Client: Which surface does my minibinder cover on this MarR family DNA-binding transcriptional regulator from Actinomycetes?

The target is: MVADELRAAIQRSTLRFIAGVVLHNHAVAQRVGLGASDSQLISLLNLHGPLTPGRLADMTGLTTGTVTGVIDRLERAGFVRRERDTTDRRKVLVTPVPEAMATLADHYRHHGELLEAVLSTRDETQLRVIAAFLADLTDPDAGALVAPPPSAGGRGSGTGSSNGS

The starting binder is: SPSAIRVLEKLLKLLAAFNQLEGGPEDIEKIERLERQADEALEEARGLPEEERREVEEIAEQLKRALRRMKREIRRRQ

Backbone model:
Amino acid sequence: MVADELRAAIQRSTLRFIAGVVLHNHAVAQRVGLGASDSQLISLLNLHGPLTPGRLADMTGLTTGTVTGVIDRLERAGFVRRERDTTDRRKVLVTPVPEAMATLADHYRHHGELLEAVLSTRDETQLRVIAAFLADLTDPDAGALVAPPPSAGGRGSGTGSSNGS
Amino acid sequence: SPSAIRVLEKLLKLLAAFNQLEGGPEDIEKIERLERQADEALEEARGLPEEERREVEEIAEQLKRALRRMKREIRRRQ
Repeated sequence: MVADELRAAIQRSTLRFIAGVVLHNHAVAQRVGLGASDSQLISLLNLHGPLTPGRLADMTGLTTGTVTGVIDRLERAGFVRRERDTTDRRKVLVTPVPEAMATLADHYRHHGELLEAVLSTRDETQLRVIAAFLADLTDPDAGALVAPPPSAGGRGSGTGSSNGS
Repeated sequence: SPSAIRVLEKLLKLLAAFNQLEGGPEDIEKIERLERQADEALEEARGLPEEERREVEEIAEQLKRALRRMKREIRRRQ
């Protein structure tokens, strides 16, 4: 039936979009000399802002030693810096360097242009539907595609069996 | 179709595994395994309608190129 075909097409397009992002991120990382773990930490810092090394390890599943090594490499290359948290000076925050992030962002200019071109072919009714759909997918209360970071010191056993697939 | 979705999901798992590789000599066997699994996805795609098959092929071929590039880089450093 037509509705079933549309749902399947949307599902395939979503999976293809995710795959394209992963492939593009790898290609960018290769061009700028970043390894896989380097890129993962940068993505988290761009999404969430400054984070502690402990939060980065929790969010990535990498060992603390691996995260420290990645942070050292990124700092040496000018992508991040370590700063003390102004509210808790025992904490060190890993902060993205804005100029370096802007340079990385240039590798995604084409995708912004493509999105604008695709959106420009839609009328207002269509844009409302698309916006509502994407808002639902990114709503943190509805189990957004990107899970929120765990609370500090509050690692729960909430892996798996989340309803929403 | 459900078959195309399953093949695309398999490719995403391969991409996730690829994305975790450190790029050292120990990874050669993992790369070759991922290459074989990408070829399996291409074979599964042969039974799909043309549009869905092309969708799978685009991703699988990009993954294979990335795997070959990484393997060449590792061997050049040895």

Consultant: Its first and third helices cover a helical stretch of the target, running from positively charged Arg12 and Arg16, across hydrophobic Leu15, Ile18, Ala19, Val22 and Leu23, to polar His26 and Gln30. Every structure and effect on binding here comes from computation, not experiment.

Client: Would ordering p.Ala16Phe, p.Ile59Val and p.Glu73Asn give me a better binder?

Consultant: Yes, it is predicted to be better, and becomes the best design so far. On the binder's first helix, Phe16 reaches target Val22, where alanine has no steady contact, and binder Asn19 joins it. Val59 loosens against target Arg16 and Ala19, while Asn73 grazes target Gln30. Covering Val22 may help, but no mutation is tested alone.

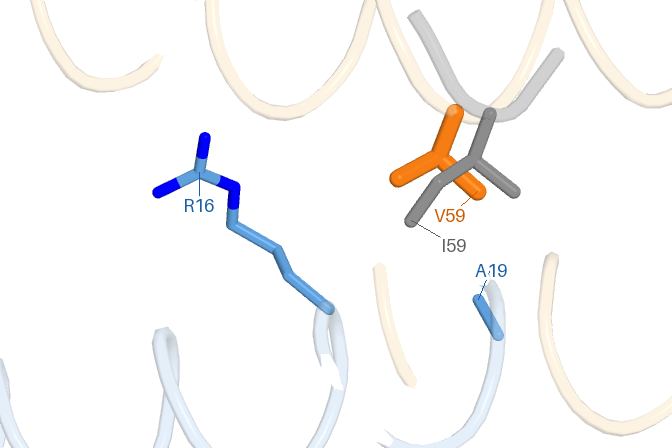
Mutation p.Ile59Val beside target Arg16 and Ala19, with the old side chain gray, the new orange and target residues blue. Here and below, any dashes link polar atoms that lie close in one sampled model; the text goes by what most predictions agree on, which may be fewer bonds.

Client: Should I consider p.Glu55Lys with p.Leu63Pro a downgrade from that?

Consultant: Yes, a large predicted downgrade, with no reliable placement on the target. Binder Glu55 forms salt bridges with target Arg12 and Arg16, which lysine would probably repel. Proline may also disrupt the binder's third helix.

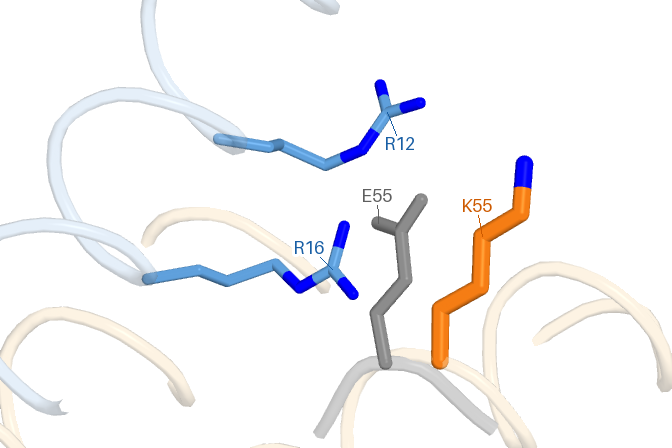
Mutation p.Glu55Lys, overlaid on the earlier pose, beside target Arg12 and Arg16.

Client: Is the candidate with p.Leu8Lys and p.Glu55Gly stronger?

Consultant: No, it is modelled as far weaker, and the binder shifts. Its Leu8 nestles against target Arg12, Leu15 and Arg16, whereas lysine only brushes Gln11 and Leu15. Glycine also gives up both of Glu55's salt bridges.

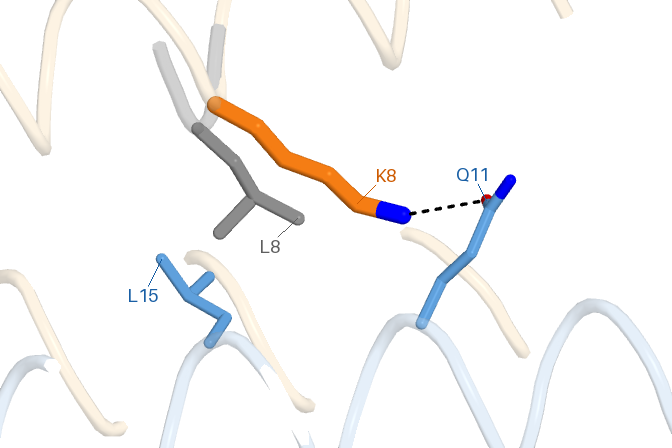
Mutation p.Leu8Lys near target Gln11 and Leu15, with the old binder overlaid on the new pose.

Client: Does combining p.Asn19His, p.Glu22Met and p.Val59Ala match, exceed or fall short of the best design so far?

Consultant: It falls far short in the prediction, with no trustworthy bound arrangement. Glu22, in a binder loop, hydrogen-bonds to target Ser37, including its backbone. Methionine is poorly suited to that, though the other mutations may contribute.

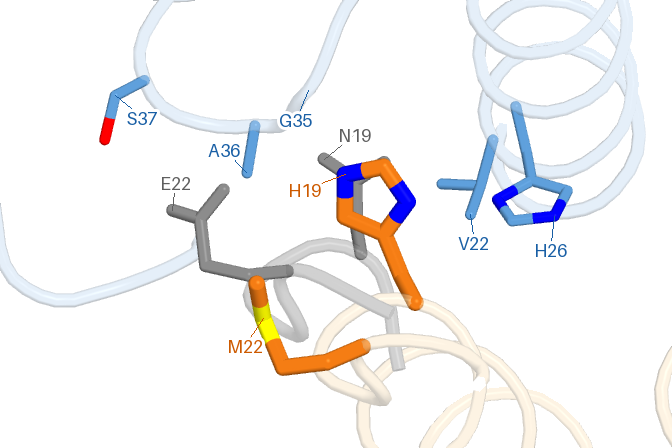
Mutations p.Asn19His and p.Glu22Met near target Val22, His26 and Ser37.

Client: What happens to binding with p.Ile5Gly and p.Leu21Val?

Consultant: It is expected to weaken. Binder Ile5 rests against target Ala8 and Gln11, and glycine loses that packing and may loosen the helix. Binder position 21 only skims target Ala36 either way.

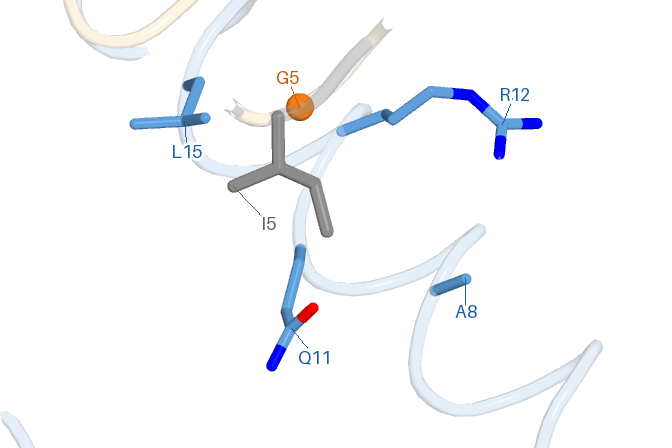
Mutation p.Ile5Gly beside target Ala8, Gln11, Arg12 and Leu15.

Client: Would ordering p.Glu52Tyr with p.Leu63Trp get me something better?

Consultant: No, a much worse binder is predicted, and its placement is uncertain. Tyrosine cannot keep binder Glu52's salt bridge to target Arg12, and tryptophan may be too bulky near target Leu23.

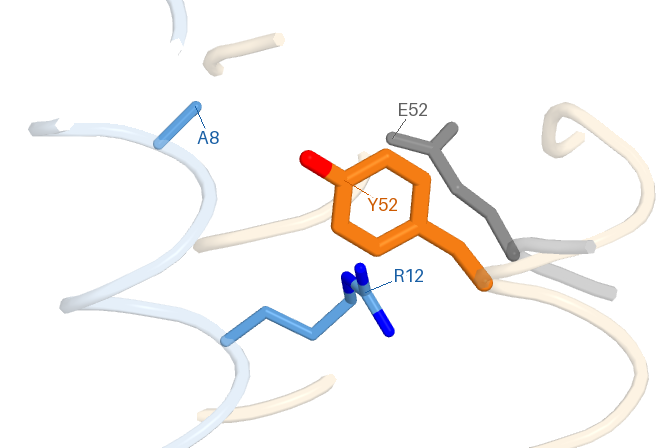
Mutation p.Glu52Tyr beside target Ala8 and Arg12.

Client: Is the combination of p.Leu8Trp, p.Glu22Ala and p.Glu55Lys a downgrade?

Consultant: Yes, a steep one, as computed. Binder Trp8 still lies against target Leu15 and Arg16, but Lys55 puts a positive charge beside that arginine, and binder Glu58 loses its bridge to it. Ala22 also drops the hydrogen bonds to target Ser37.

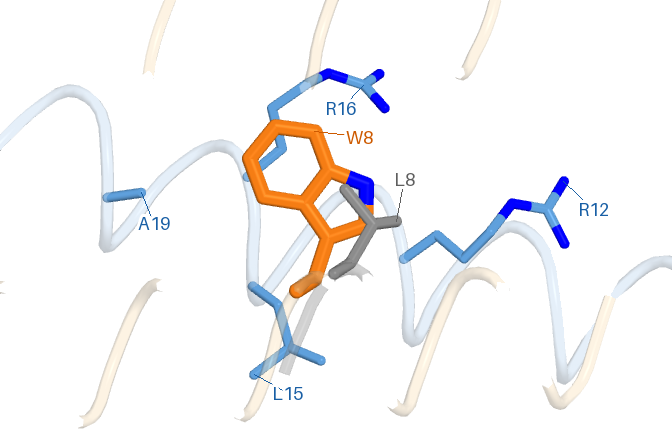
Mutation p.Leu8Trp among target Arg12, Leu15, Arg16 and Ala19.

Client: Do p.Asn19Leu, p.Glu22Pro and p.Lys30Ile make a stronger binder?

Consultant: No, predicted binding is much weaker. Binder Leu19 touches target His26 as well as Val22, but binder Phe16 leaves Val22, and Pro22 loses the bonds to target Ser37. Position 30, on the binder's second helix, has no steady target contact before or after.

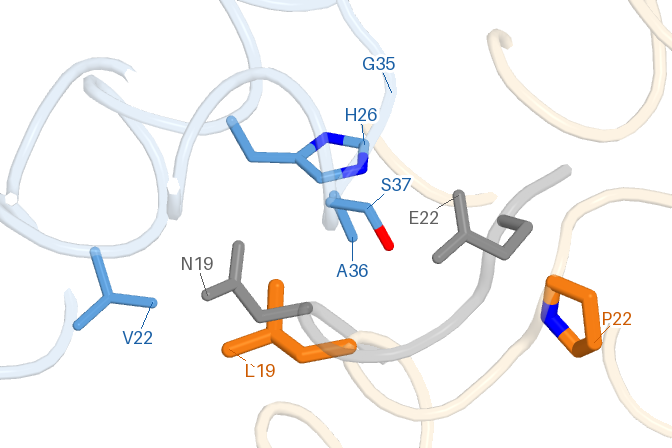
Mutations p.Asn19Leu and p.Glu22Pro near target Val22, His26 and Ser37.

Client: Does p.Phe18Met with p.Gln62Ala retain, exceed or fall short of current binding?

Consultant: It is predicted to exceed it, so both mutations carry forward. Binder positions 18 and 62 keep their respective target partners, His26 and Leu23. The gains lie elsewhere: binder Met70 meets target His26, Glu22 settles against target Ser37, and Leu21 forms a backbone hydrogen bond with target Ala36. Slimmer side chains may let this end sit closer.

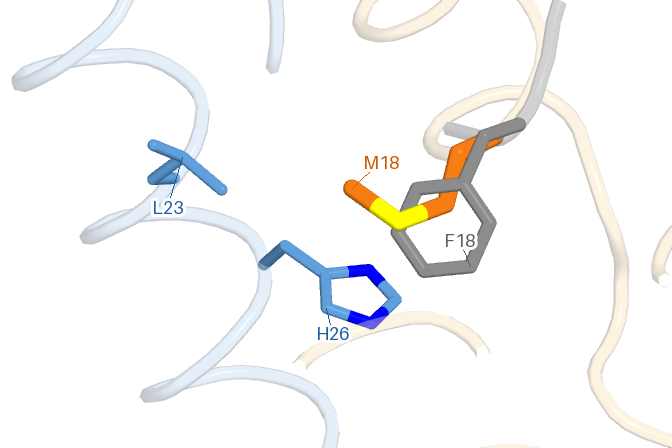
Mutation p.Phe18Met beside target Leu23 and His26.

Client: What happens if we go with p.Ala4Met, p.Asn19Thr and p.Glu52Asp?

Consultant: Modelled binding gets much weaker. Binder Met4 now leans on target Arg12, but the shorter Asp52 loses that arginine, and binder Leu8 loses its packing on both target arginines. Methionine may be displacing useful contacts. Thr19 remains marginal.

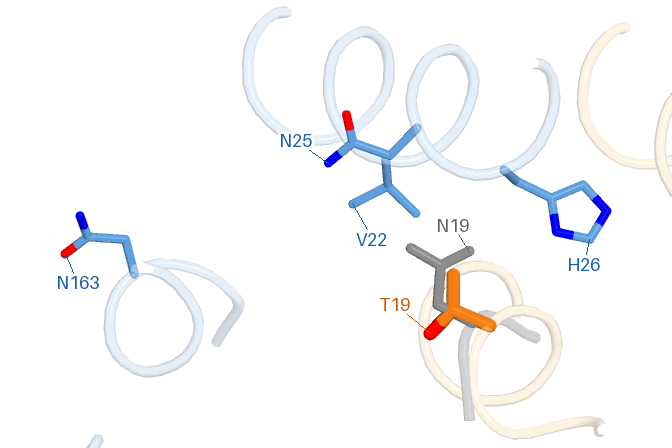
Mutation p.Asn19Thr near target Val22, Asn25 and His26.

Client: Would I get a better binder by ordering p.Asn19Asp with p.Glu22Arg?

Consultant: No, a worse one, by prediction. Binder Glu22 hydrogen-bonds to the backbone of target Ala36 and Ser37, whereas arginine, a donor rather than an acceptor, merely grazes Ala36 and Leu62. Binder Leu21's backbone bond goes too, and Asp19 hardly reaches target Val22.

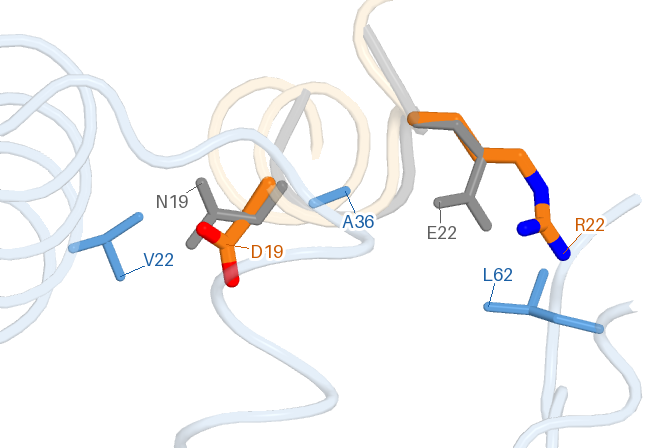
Mutations p.Glu22Arg and p.Asn19Asp near target Val22, Ala36 and Leu62, with the old binder overlaid on the new pose.

Client: Should the candidate with p.Glu9Lys, p.Glu52Tyr and p.Glu58Pro count as a downgrade?

Consultant: Yes, a severe predicted downgrade, without a dependable bound structure. It removes three binder glutamates that contact target Leu15, Arg12 and Arg16, respectively. Lost negative charge near the arginines and a proline within a helix are both plausible causes.

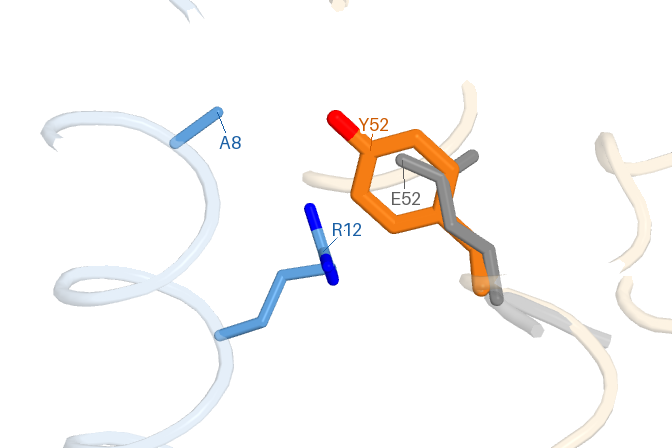
Mutation p.Glu52Tyr, overlaid on the earlier pose, beside target Ala8 and Arg12.

Client: Is p.Ser1Gly with p.Glu52Lys stronger?

Consultant: No, it is expected to bind about as well, so neither is kept. Binder Lys52 still lies against target Arg12 despite their like charges, binder Ile5 gains contact there, and Gly1 gives up only faint contacts. This salt bridge therefore seems dispensable, and its loss alone is unlikely to explain the earlier setbacks.

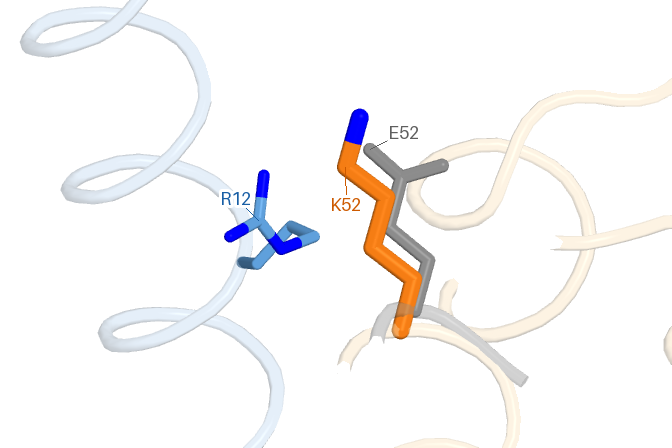
Mutation p.Glu52Lys beside target Arg12.

Client: Do p.Leu12Val, p.Gln20Ser and p.Glu22Asp together retain, exceed or fall short of current binding?

Consultant: They retain it in the prediction, and the best design so far stands. Binder Asp22 keeps the hydrogen bonds to target Ala36 and Ser37, suggesting that either carboxylate serves. Val12 trades target Ile18 and Ala19 for Leu15, binder Phe16 picks up Ile18, and Ser20 stays peripheral.

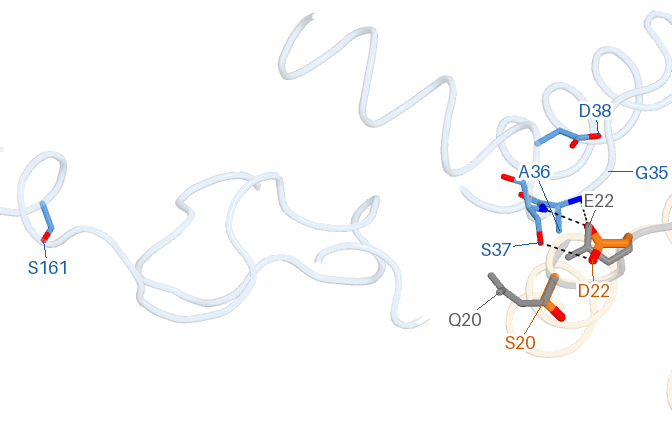
Mutations p.Glu22Asp and p.Gln20Ser near target Gly35, Ala36, Ser37 and Asp38.

Client: What happens to binding with p.Ala38Val, p.Leu48Phe and p.Met70Phe?

Consultant: It is predicted to improve, and all three are kept. On the binder's third helix, Phe70 spans target His26 and Gln30, where methionine covers only His26. The broad ring may outweigh the loss of binder Leu21's backbone bond and Ala62's contact with target Leu23. Val38 and Phe48 make no lasting target contact but could act through the fold.

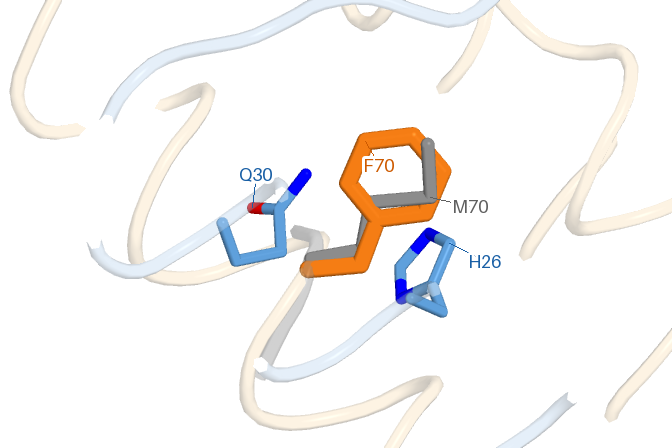
Mutation p.Met70Phe beside target His26 and Gln30.

Client: Would ordering p.Leu12Val with p.Glu51Lys improve on that?

Consultant: No, it is computed to be equivalent, and is not adopted. Binder Val12 again exchanges target Ile18 and Ala19 for Leu15, while binder Val59 takes up Ala19. Position 51 only brushes target Arg12 with either charge.

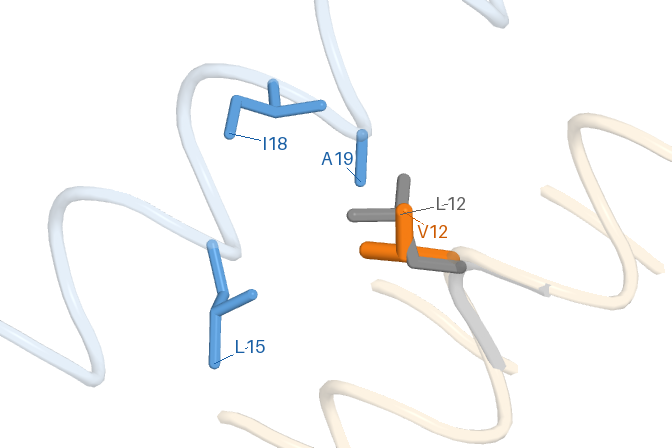
Mutation p.Leu12Val beside target Leu15, Ile18 and Ala19.

Client: Which design is best overall?

Consultant: The one combining p.Ala16Phe, p.Phe18Met, p.Ala38Val, p.Leu48Phe, p.Ile59Val, p.Gln62Ala, p.Met70Phe and p.Glu73Asn. It is predicted to bind far better than the start, with a confidently modelled interface.

Its sequence is: SPSAIRVLEKLLKLLFAMNQLEGGPEDIEKIERLERQVDEALEEARGFPEEERREVEEVAEALKRALRRFKRNIRRRQ

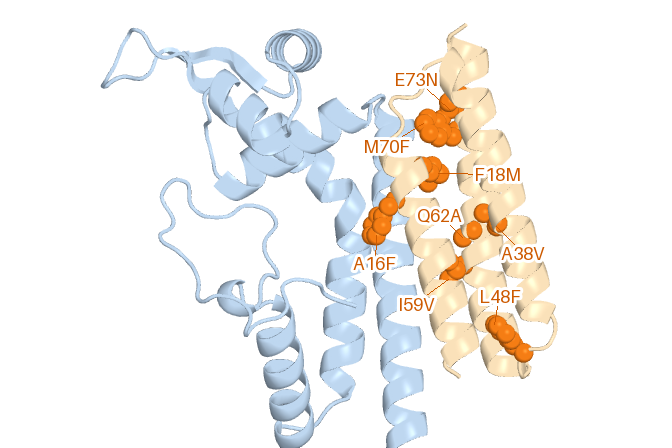
The final complex, with the target pale blue, the binder pale orange and side chains changed from the start as orange spheres.

Client: So what does this target want from a binder?

Consultant: The predictions favor a hydrophobic first-helix face, with binder Ile5, Leu8, Leu12, Leu15 and Phe16 following the target from Gln11 to Leu23; valine seems tolerated at 12. At one end, they favor acidic binder residues at 55 and probably 58 facing the target arginines, while charge at 52 appears less important. At the other, they favor binder Met18 and Phe70 against target His26, Asn73 hydrogen-bonding to target Gln30, and glutamate or aspartate at 22 for target Ala36 and Ser37.

Because the mutations come in groups, individual assignments remain inferences. Still, the predictions argue against lysine at binder positions 8 or 55, glycine at 5 or 55, proline in the third helix, and losing the carboxylate at 22.